# Mutations of a minibinder against a host attachment protein

The target was a host attachment protein from an Acidobacteriota bacterium.

Target sequence: MNHKVGIWIDHKKAVIVSASAGGVTAKTLESEVGPHARYSGPHDSGGEKKYEDRHDQHLDQYYDEVISQLGQPEALLIFGPGEAKLQLRERLSRSKILYERIVGIETTDKLTDPQIVAKVKEHYGIER

Starting binder sequence: SRLAIERALYRAGLARAFYRGQMRRVANTNPPNAFERWLGYRRQYRRARREYYRYDAMLRALQ

Predicted starting complex, target first:
């Protein structure tokens, strides 16, 4: 098995780069969670709590969808600018096999899709 | 008492905001042992958030 994966992730999207003998491909998953979403209704904690719980549920669903697209890679690199990389790592801890295959968690600035692919290729030593 | 619950709500709210900020800081700055530190702050944040809503529900039941 020679399937290797790198993921650039933030709260808006995940770019999943898969490398194997057949080549390198990329897939983008977009989050349903809005980056500017905050509770703007009446100032009471009942509505605020429901909003926060729904936000957490949407993030969990997003991470579960990302994980469902990974298959069974032999190595998994995770990178990105903020909390999503740590949140994904925590979600992955529910899968011993995938969690043990994490080879790195790295902070990066926002990258373009070509830059993301290049970073994954460089990390795994994949020819240009 | 109502006053005791109001004080607890206030302190839970401060703790919630503090630990949420620490989670973001750790993720943005990537310090040594970032993941373990982030997990610790996340546990404290979730506890404070749960207490915040618990005390708020108590106050609403008194009205």
């Amino acid at each position: 098995m020679n399937h290797k994966v790198g993921i650039w992730i933030d709260h808006k999207k995940a770019v999943i780069v898969s490398a194997s003998a057949g080549g390198v491909t990329a897939k983008t998953l977009e989050s349903e969670v809005g980056p500017h979403a905050r509770y703007s209704g009446p100032h009471d904690s009942g509505g605020e709590k429901k909003y926060e719980d729904r936000h957490d549920q949407h993030l969990d669903q997003y991470y579960d969808e990302v994980i469902s697209q990974l298959g069974q890679p032999e190595a998994l690199l995770i990178f990105g600018p903020g909390e999503a990389k740590l949140q994904l790592r925590e979600r992955l801890s529910r899968s011993k096999i995938l969690y043990e295959r994490i080879v790195g968690i790295e902070t990066t600035d926002k990258l373009t899709d070509p830059q993301i692919v290049a970073k994954v290729k460089e990390h795994y030593g994949i020819e240009r | 008492s109502r006053l005791a619950i109001e004080r607890a709500l206030y302190r839970a709210g401060l703790a919630r905001a503090f630990y949420r900020g620490q989670m973001r800081r750790v993720a943005n700055t990537n310090p040594p042992n970032a993941f373990e530190r982030w997990l610790g702050y996340r546990r404290q944040y979730r506890r404070a958030r749960r207490e915040y809503y618990r005390y708020d529900a108590m106050l609403r039941a008194l009205q």

Nothing was tested at the bench: all structures and effects on binding are model predictions.

## R49K

Binder Arg49, in helix 2, formed a salt bridge with target Asp56. With lysine there, the variant ranked lower than the starting design, which remained the current lead. Lys49 paired with target Glu52 instead, and binder Ala27 gained a backbone hydrogen bond to target Thr107. Arginine's longer reach may have suited this acidic patch better.

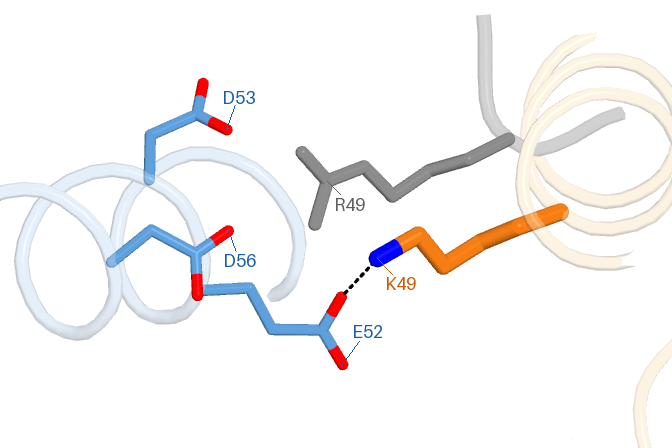
R49K beside target Glu52, Asp53 and Asp56, with the old side chain gray, the new one orange and target residues blue. These views use one predicted model apiece and draw its polar contacts as dashes; the description keeps to bonds found in a majority of the models.

## R20K/N30H

Binder Arg20, in helix 1, paired with target Glu83, while loop residue Asn30 rested against target Thr107. The mutations were predicted to be tolerated, without displacing the current lead. Lys20 kept the salt bridge and His30 settled against target Ile105, suggesting that either positive side chain could serve at position 20.

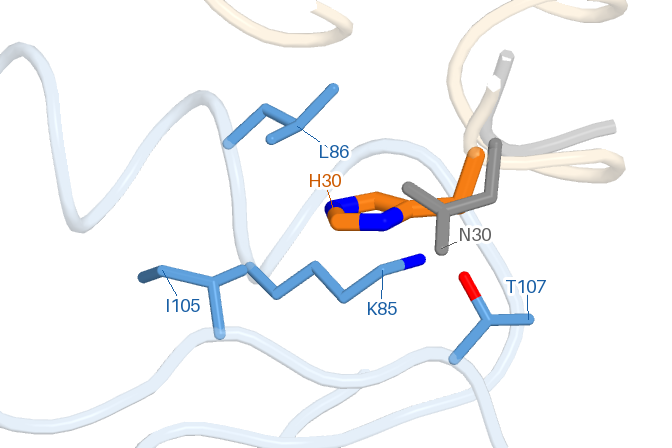
N30H with target Lys85, Leu86, Ile105 and Thr107.

## R20V/F35S

This variant replaced both the binder's Arg20, partner of target Glu83, and its Phe35, which lay in helix 2 against target Leu86, Arg89 and Glu90. The predicted effect was strongly negative. No reliable binding mode emerged, perhaps because a charge pair and a large nonpolar surface disappeared together.

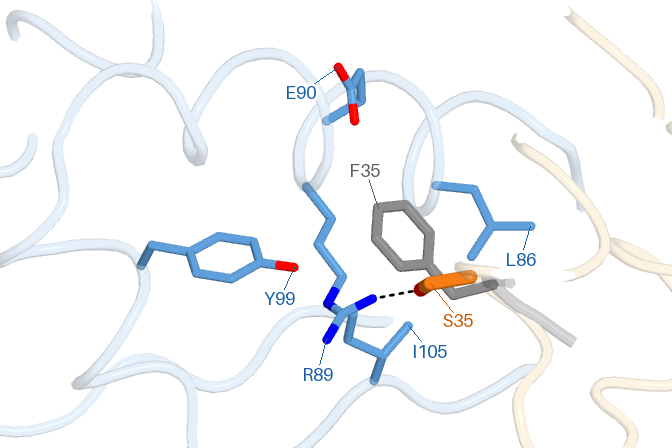
F35S with target Leu86, Arg89, Glu90, Tyr99 and Ile105.

## R20K/F35I

The same two binder residues, facing target Glu83 and the Leu86 patch, became lysine and isoleucine. The result was a poorer predicted binder than the current lead. Lys20 retained its salt bridge, but Ile35 reached only target Arg89. As R20K had been tolerated alongside N30H, the missing ring was the likelier cause.

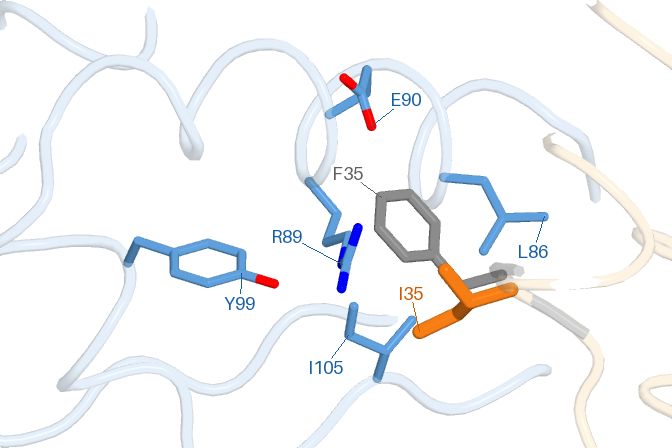
F35I with target Leu86, Arg89, Glu90, Tyr99 and Ile105.

## M23I/F35H

Binder Met23, in helix 1, only grazed target Glu83, whereas Phe35 covered target Leu86, Arg89 and Glu90. This variant was far inferior by the score. Ile23 packed against Glu83, and His35 touched Arg89 and hydrogen-bonded to Glu90, but lost Leu86. A smaller, polar ring may have covered the leucine poorly, although M23I could also have contributed.

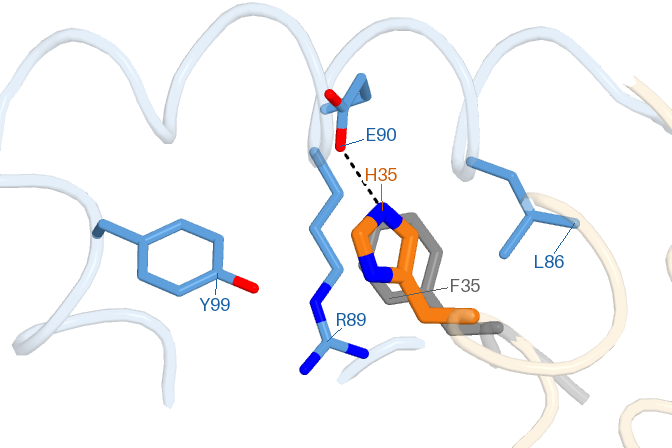
F35H with target Leu86, Arg89, Glu90 and Tyr99.

## F35Y

Here binder Phe35, lying on target Leu86, Arg89 and Glu90, was changed alone. The predicted effect was neutral, and the current lead stood. Tyrosine preserved all three contacts, suggesting that the six-membered ring mattered and a hydroxyl could be accommodated.

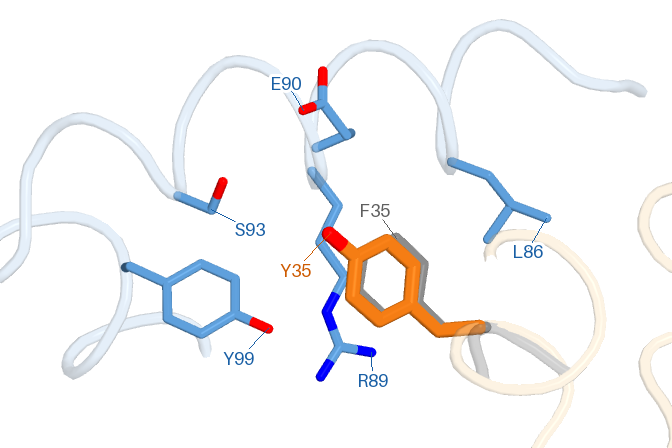
F35Y with target Leu86, Arg89, Glu90, Ser93 and Tyr99.

## R42K

Binder Arg42, in helix 2, made a salt bridge with target Glu90. Lysine was predicted to be advantageous, and this variant became the current lead. Lys42 kept the bridge and packed against Glu90, while binder Arg46 gained a bridge to target Asp56. The shorter side chain may have fitted more comfortably beside the glutamate.

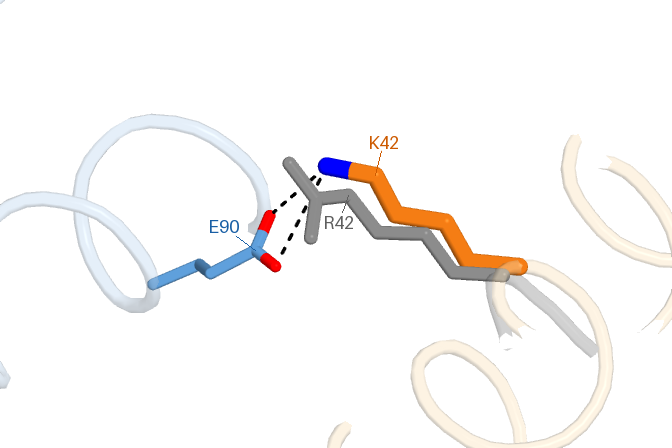
R42K with target Glu90.

## R16H/D56T

Binder Arg16, in helix 1, bridged target Glu48 and Glu52; binder Asp56, in helix 2, touched and hydrogen-bonded to target Ser45. The variant ranked far below the current lead. Neither replacement held a steady contact, and binder Arg49 lost bridges to target Asp53 and Asp56. Histidine, short and mostly uncharged, probably could not span the glutamates, but the two mutations were not separated.

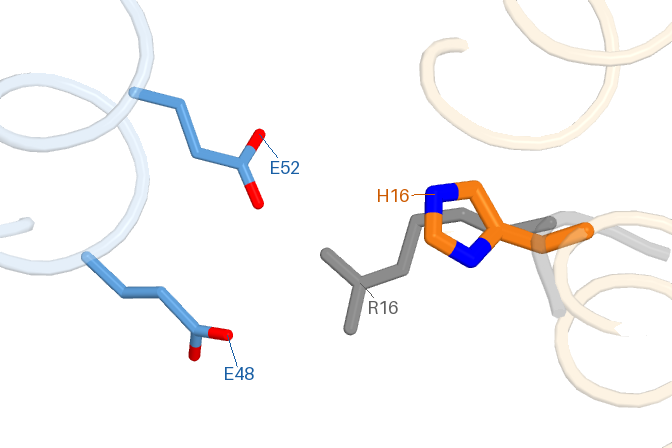
R16H with target Glu48 and Glu52.

## R20L/K42Q

The binder's Arg20 and Lys42 paired with target Glu83 and Glu90, respectively. Mutating both was predicted to be damaging. Leu20 scarcely reached Glu83, and Gln42 offered Glu90 a hydrogen bond in place of a salt bridge. Binder Arg46 switched from target Asp56 to Glu90, apparently without making up for the lost charges.

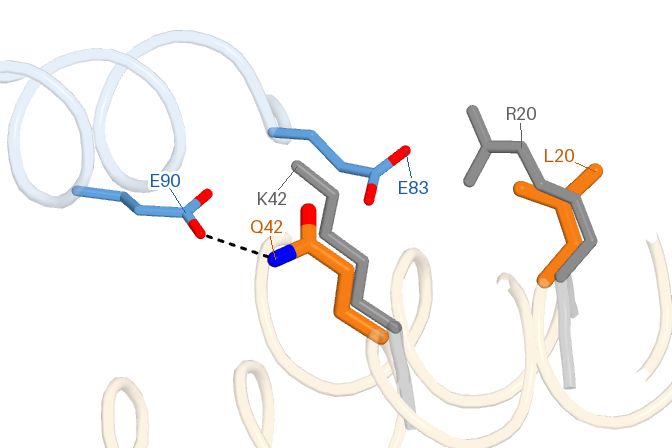
K42Q and R20L with target Glu83 and Glu90.

## A27K

Binder Ala27, in helix 1, sat against target Glu83 and made a backbone hydrogen bond to target Lys85. Lysine gave a much poorer predicted binder. It touched target Gly82 and Glu83, but formed no salt bridge, and the backbone bond vanished. A long side chain probably prevented the close approach that alanine allowed.

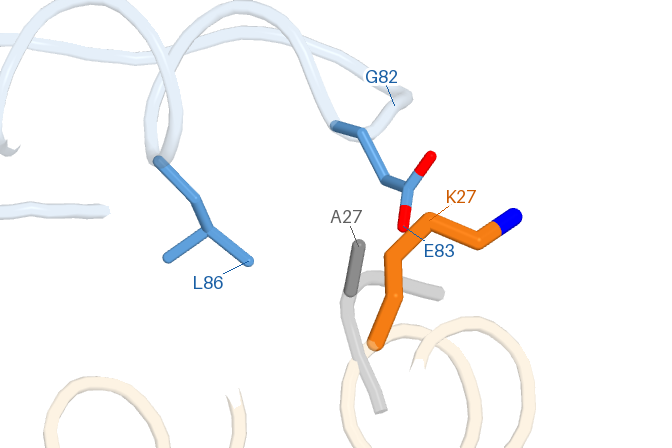
A27K with target Gly82, Glu83 and Leu86.

## F35S/R46K

In the current lead, binder Phe35 contacted target Leu86, Arg89, Glu90 and Tyr99, and Arg46, also in helix 2, paired with target Asp56. The predicted effect of the mutations was severely negative. Lys46 maintained its bridge, whereas Ser35 touched and hydrogen-bonded to Arg89 alone. This again pointed to the lost ring, though R46K was not examined separately.

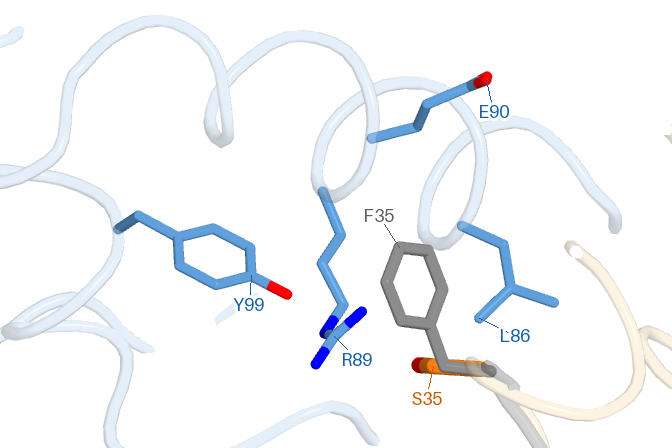
F35S with target Leu86, Arg89, Glu90 and Tyr99.

## R20Y/Y53D

Binder Arg20 paired with target Glu83; Tyr53, in helix 2, lay against target Ser45, Glu48 and Lys49 and hydrogen-bonded to Glu52. This variant ranked much lower. Tyr20 found no lasting partner, Asp53 touched only target Lys49, and binder Arg16 and Arg46 each lost a salt bridge. Removing a positive charge and adding a negative one probably suited this acidic surface badly.

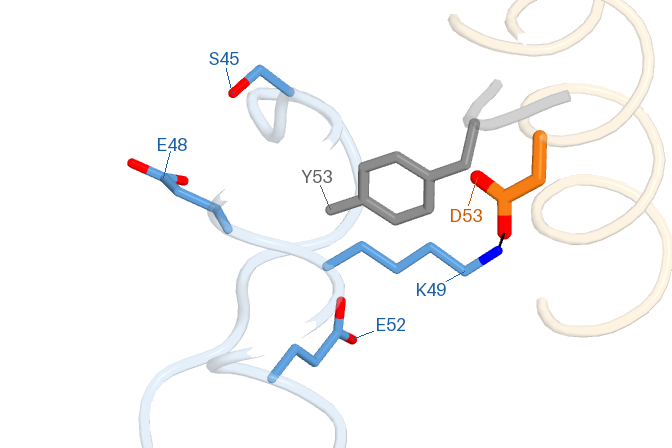
Y53D with target Ser45, Glu48, Lys49 and Glu52.

## L9K/Y53F

Binder Leu9, in helix 1, had no steady target contact, while Tyr53 touched target Ser45, Glu48 and Lys49 and hydrogen-bonded to Glu52. Superior by the score, this variant became the current lead. Lys9 also lacked contacts, and Phe53 kept only Glu48 and Lys49. Binder Arg46 and Arg49 lost their bridges to target Asp56. The contacts did not explain the gain, although the hydrogen bond was evidently dispensable.

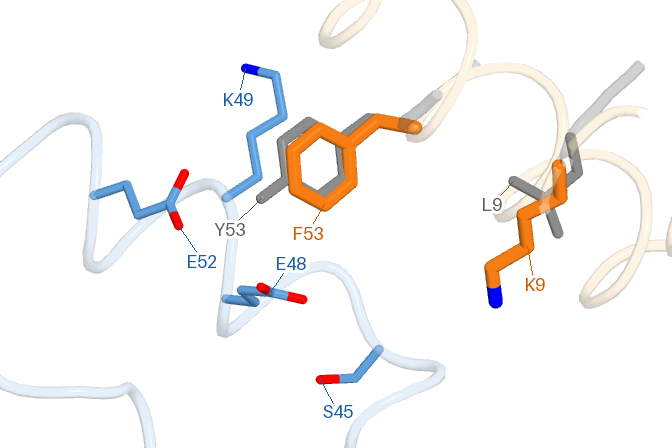
Y53F and L9K with target Ser45, Glu48, Lys49 and Glu52.

## K42R/F53Y

Binder Lys42, paired with target Glu90, and Phe53, resting on target Glu48 and Lys49, reverted to their starting identities. The reversal was predicted to be highly damaging. Yet Arg42 kept both packing and salt bridge, Tyr53 regained its bond to Glu52, and binder Arg49 again paired with target Asp56. The contacts left the drop unexplained, but it implied that Lys42 and Phe53, taken together, mattered more than the retained Lys9.

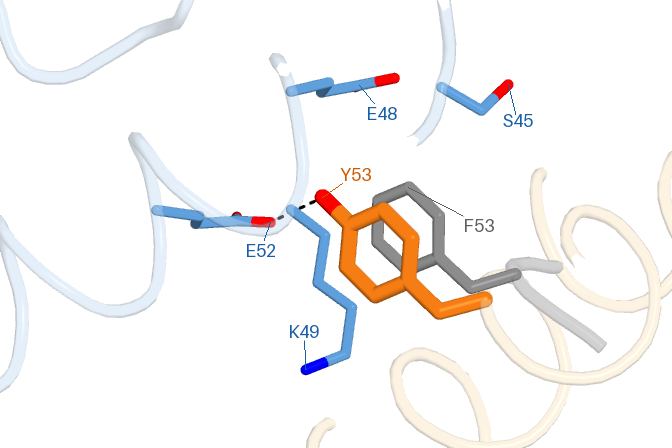
F53Y with target Ser45, Glu48, Lys49 and Glu52.

## A17R

Binder Ala17, in helix 1, made no sustained target contact. With arginine, the variant ranked about level with the current lead, which was kept. Arg17 found no partner either, suggesting that extra positive charge did little without an acidic residue in reach.

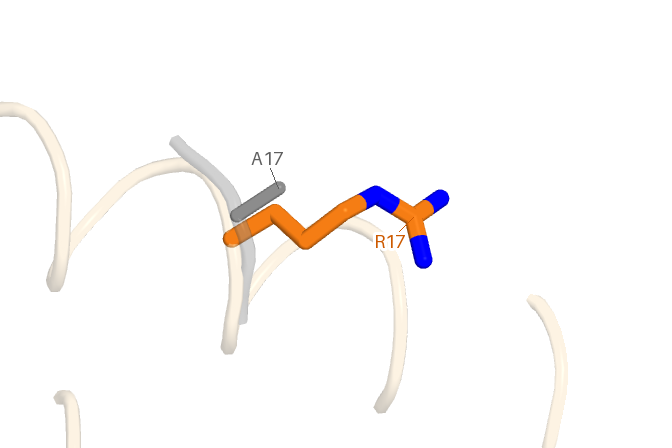
A17R, with no target residue near enough to be drawn.

## N28R/P31N

Binder Asn28, at the end of helix 1, brushed target Pro81, Gly82 and Thr107; Pro31, in the following loop, had no steady contact. This variant was a better predicted binder and became the current lead. Arg28 only skimmed Pro81 and Thr107, and Asn31 stayed unengaged, but binder Thr29 and Asn30 gained hydrogen bonds involving backbone atoms with Thr107. The mutations may together have let the loop settle against the target's strand.

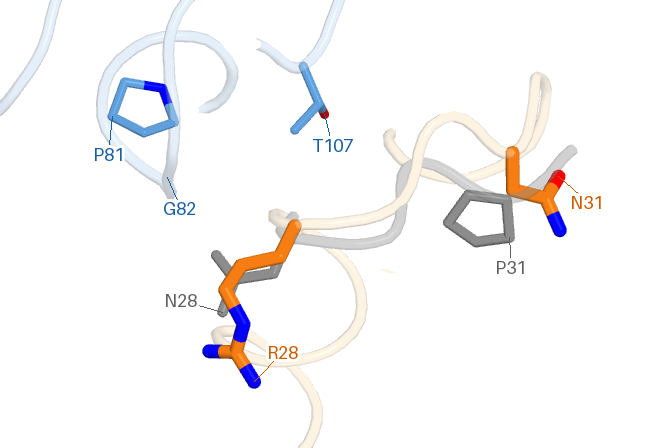
N28R and P31N with target Pro81, Gly82 and Thr107.

## M23F/Y45L

Binder Met23 lightly touched target Glu83, and Tyr45, in helix 2, lightly touched target Glu52. By the score, the variant was greatly inferior to the current lead. Leu45 held no steady contact, while Phe23 pressed against Glu83. That glutamate gained a salt bridge to binder Arg24 but lost its bridge to Arg20 and its hydrogen bond to binder Trp38. Crowding by Phe23 was plausible, though Y45L may have shared responsibility.

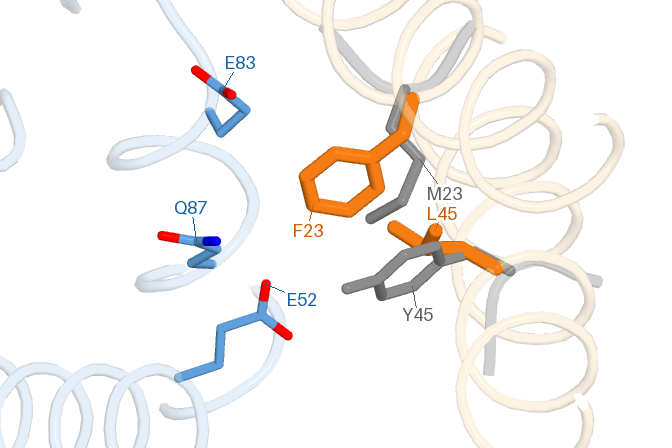
M23F and Y45L with target Glu52, Glu83 and Gln87.

## The final design

The best design carried L9K, N28R, P31N, R42K and Y53F. It ranked far higher than the starting design, with a confidently predicted interface.

Final binder sequence: SRLAIERAKYRAGLARAFYRGQMRRVARTNNPNAFERWLGYKRQYRRARREYFRYDAMLRALQ

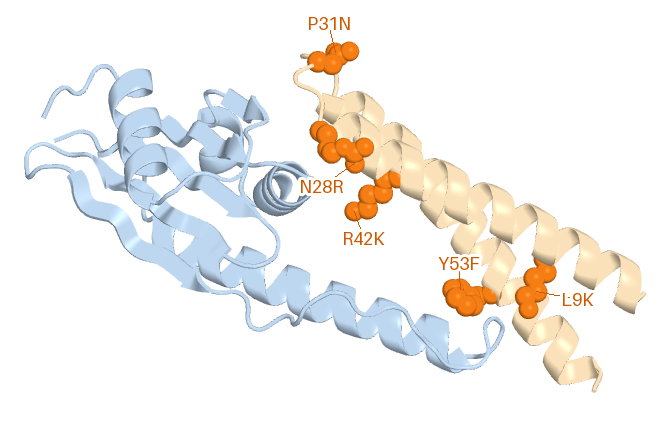
The final complex, with the target pale blue, the binder pale orange and side chains differing from the start as orange spheres.

## What the predictions favored

The predictions favored positive binder side chains facing target acids: arginine at 16 for Glu48 and Glu52, arginine or lysine at 20 for Glu83, lysine at 42 for Glu90, and arginine at 49 for Glu52 and Asp53, despite the nearby target Lys49.

Packing relied on phenylalanine or tyrosine at binder position 35, covering target Leu86, Arg89 and Glu90. Binder Trp38, never mutated, lay alongside and hydrogen-bonded to target Glu83. The best design also had phenylalanine at 53 against target Glu48 and Lys49, a small alanine at 27, and a loop hydrogen-bonded to target Thr107.

Lysine at binder position 27 or 49 was disfavored on its own. Evidence from paired mutations also argued against uncharged residues at 16, 20 or 42, small, branched or histidine side chains at 35, isoleucine or phenylalanine at 23, and aspartate at 53. Additional contacts alone did not guarantee stronger predicted binding.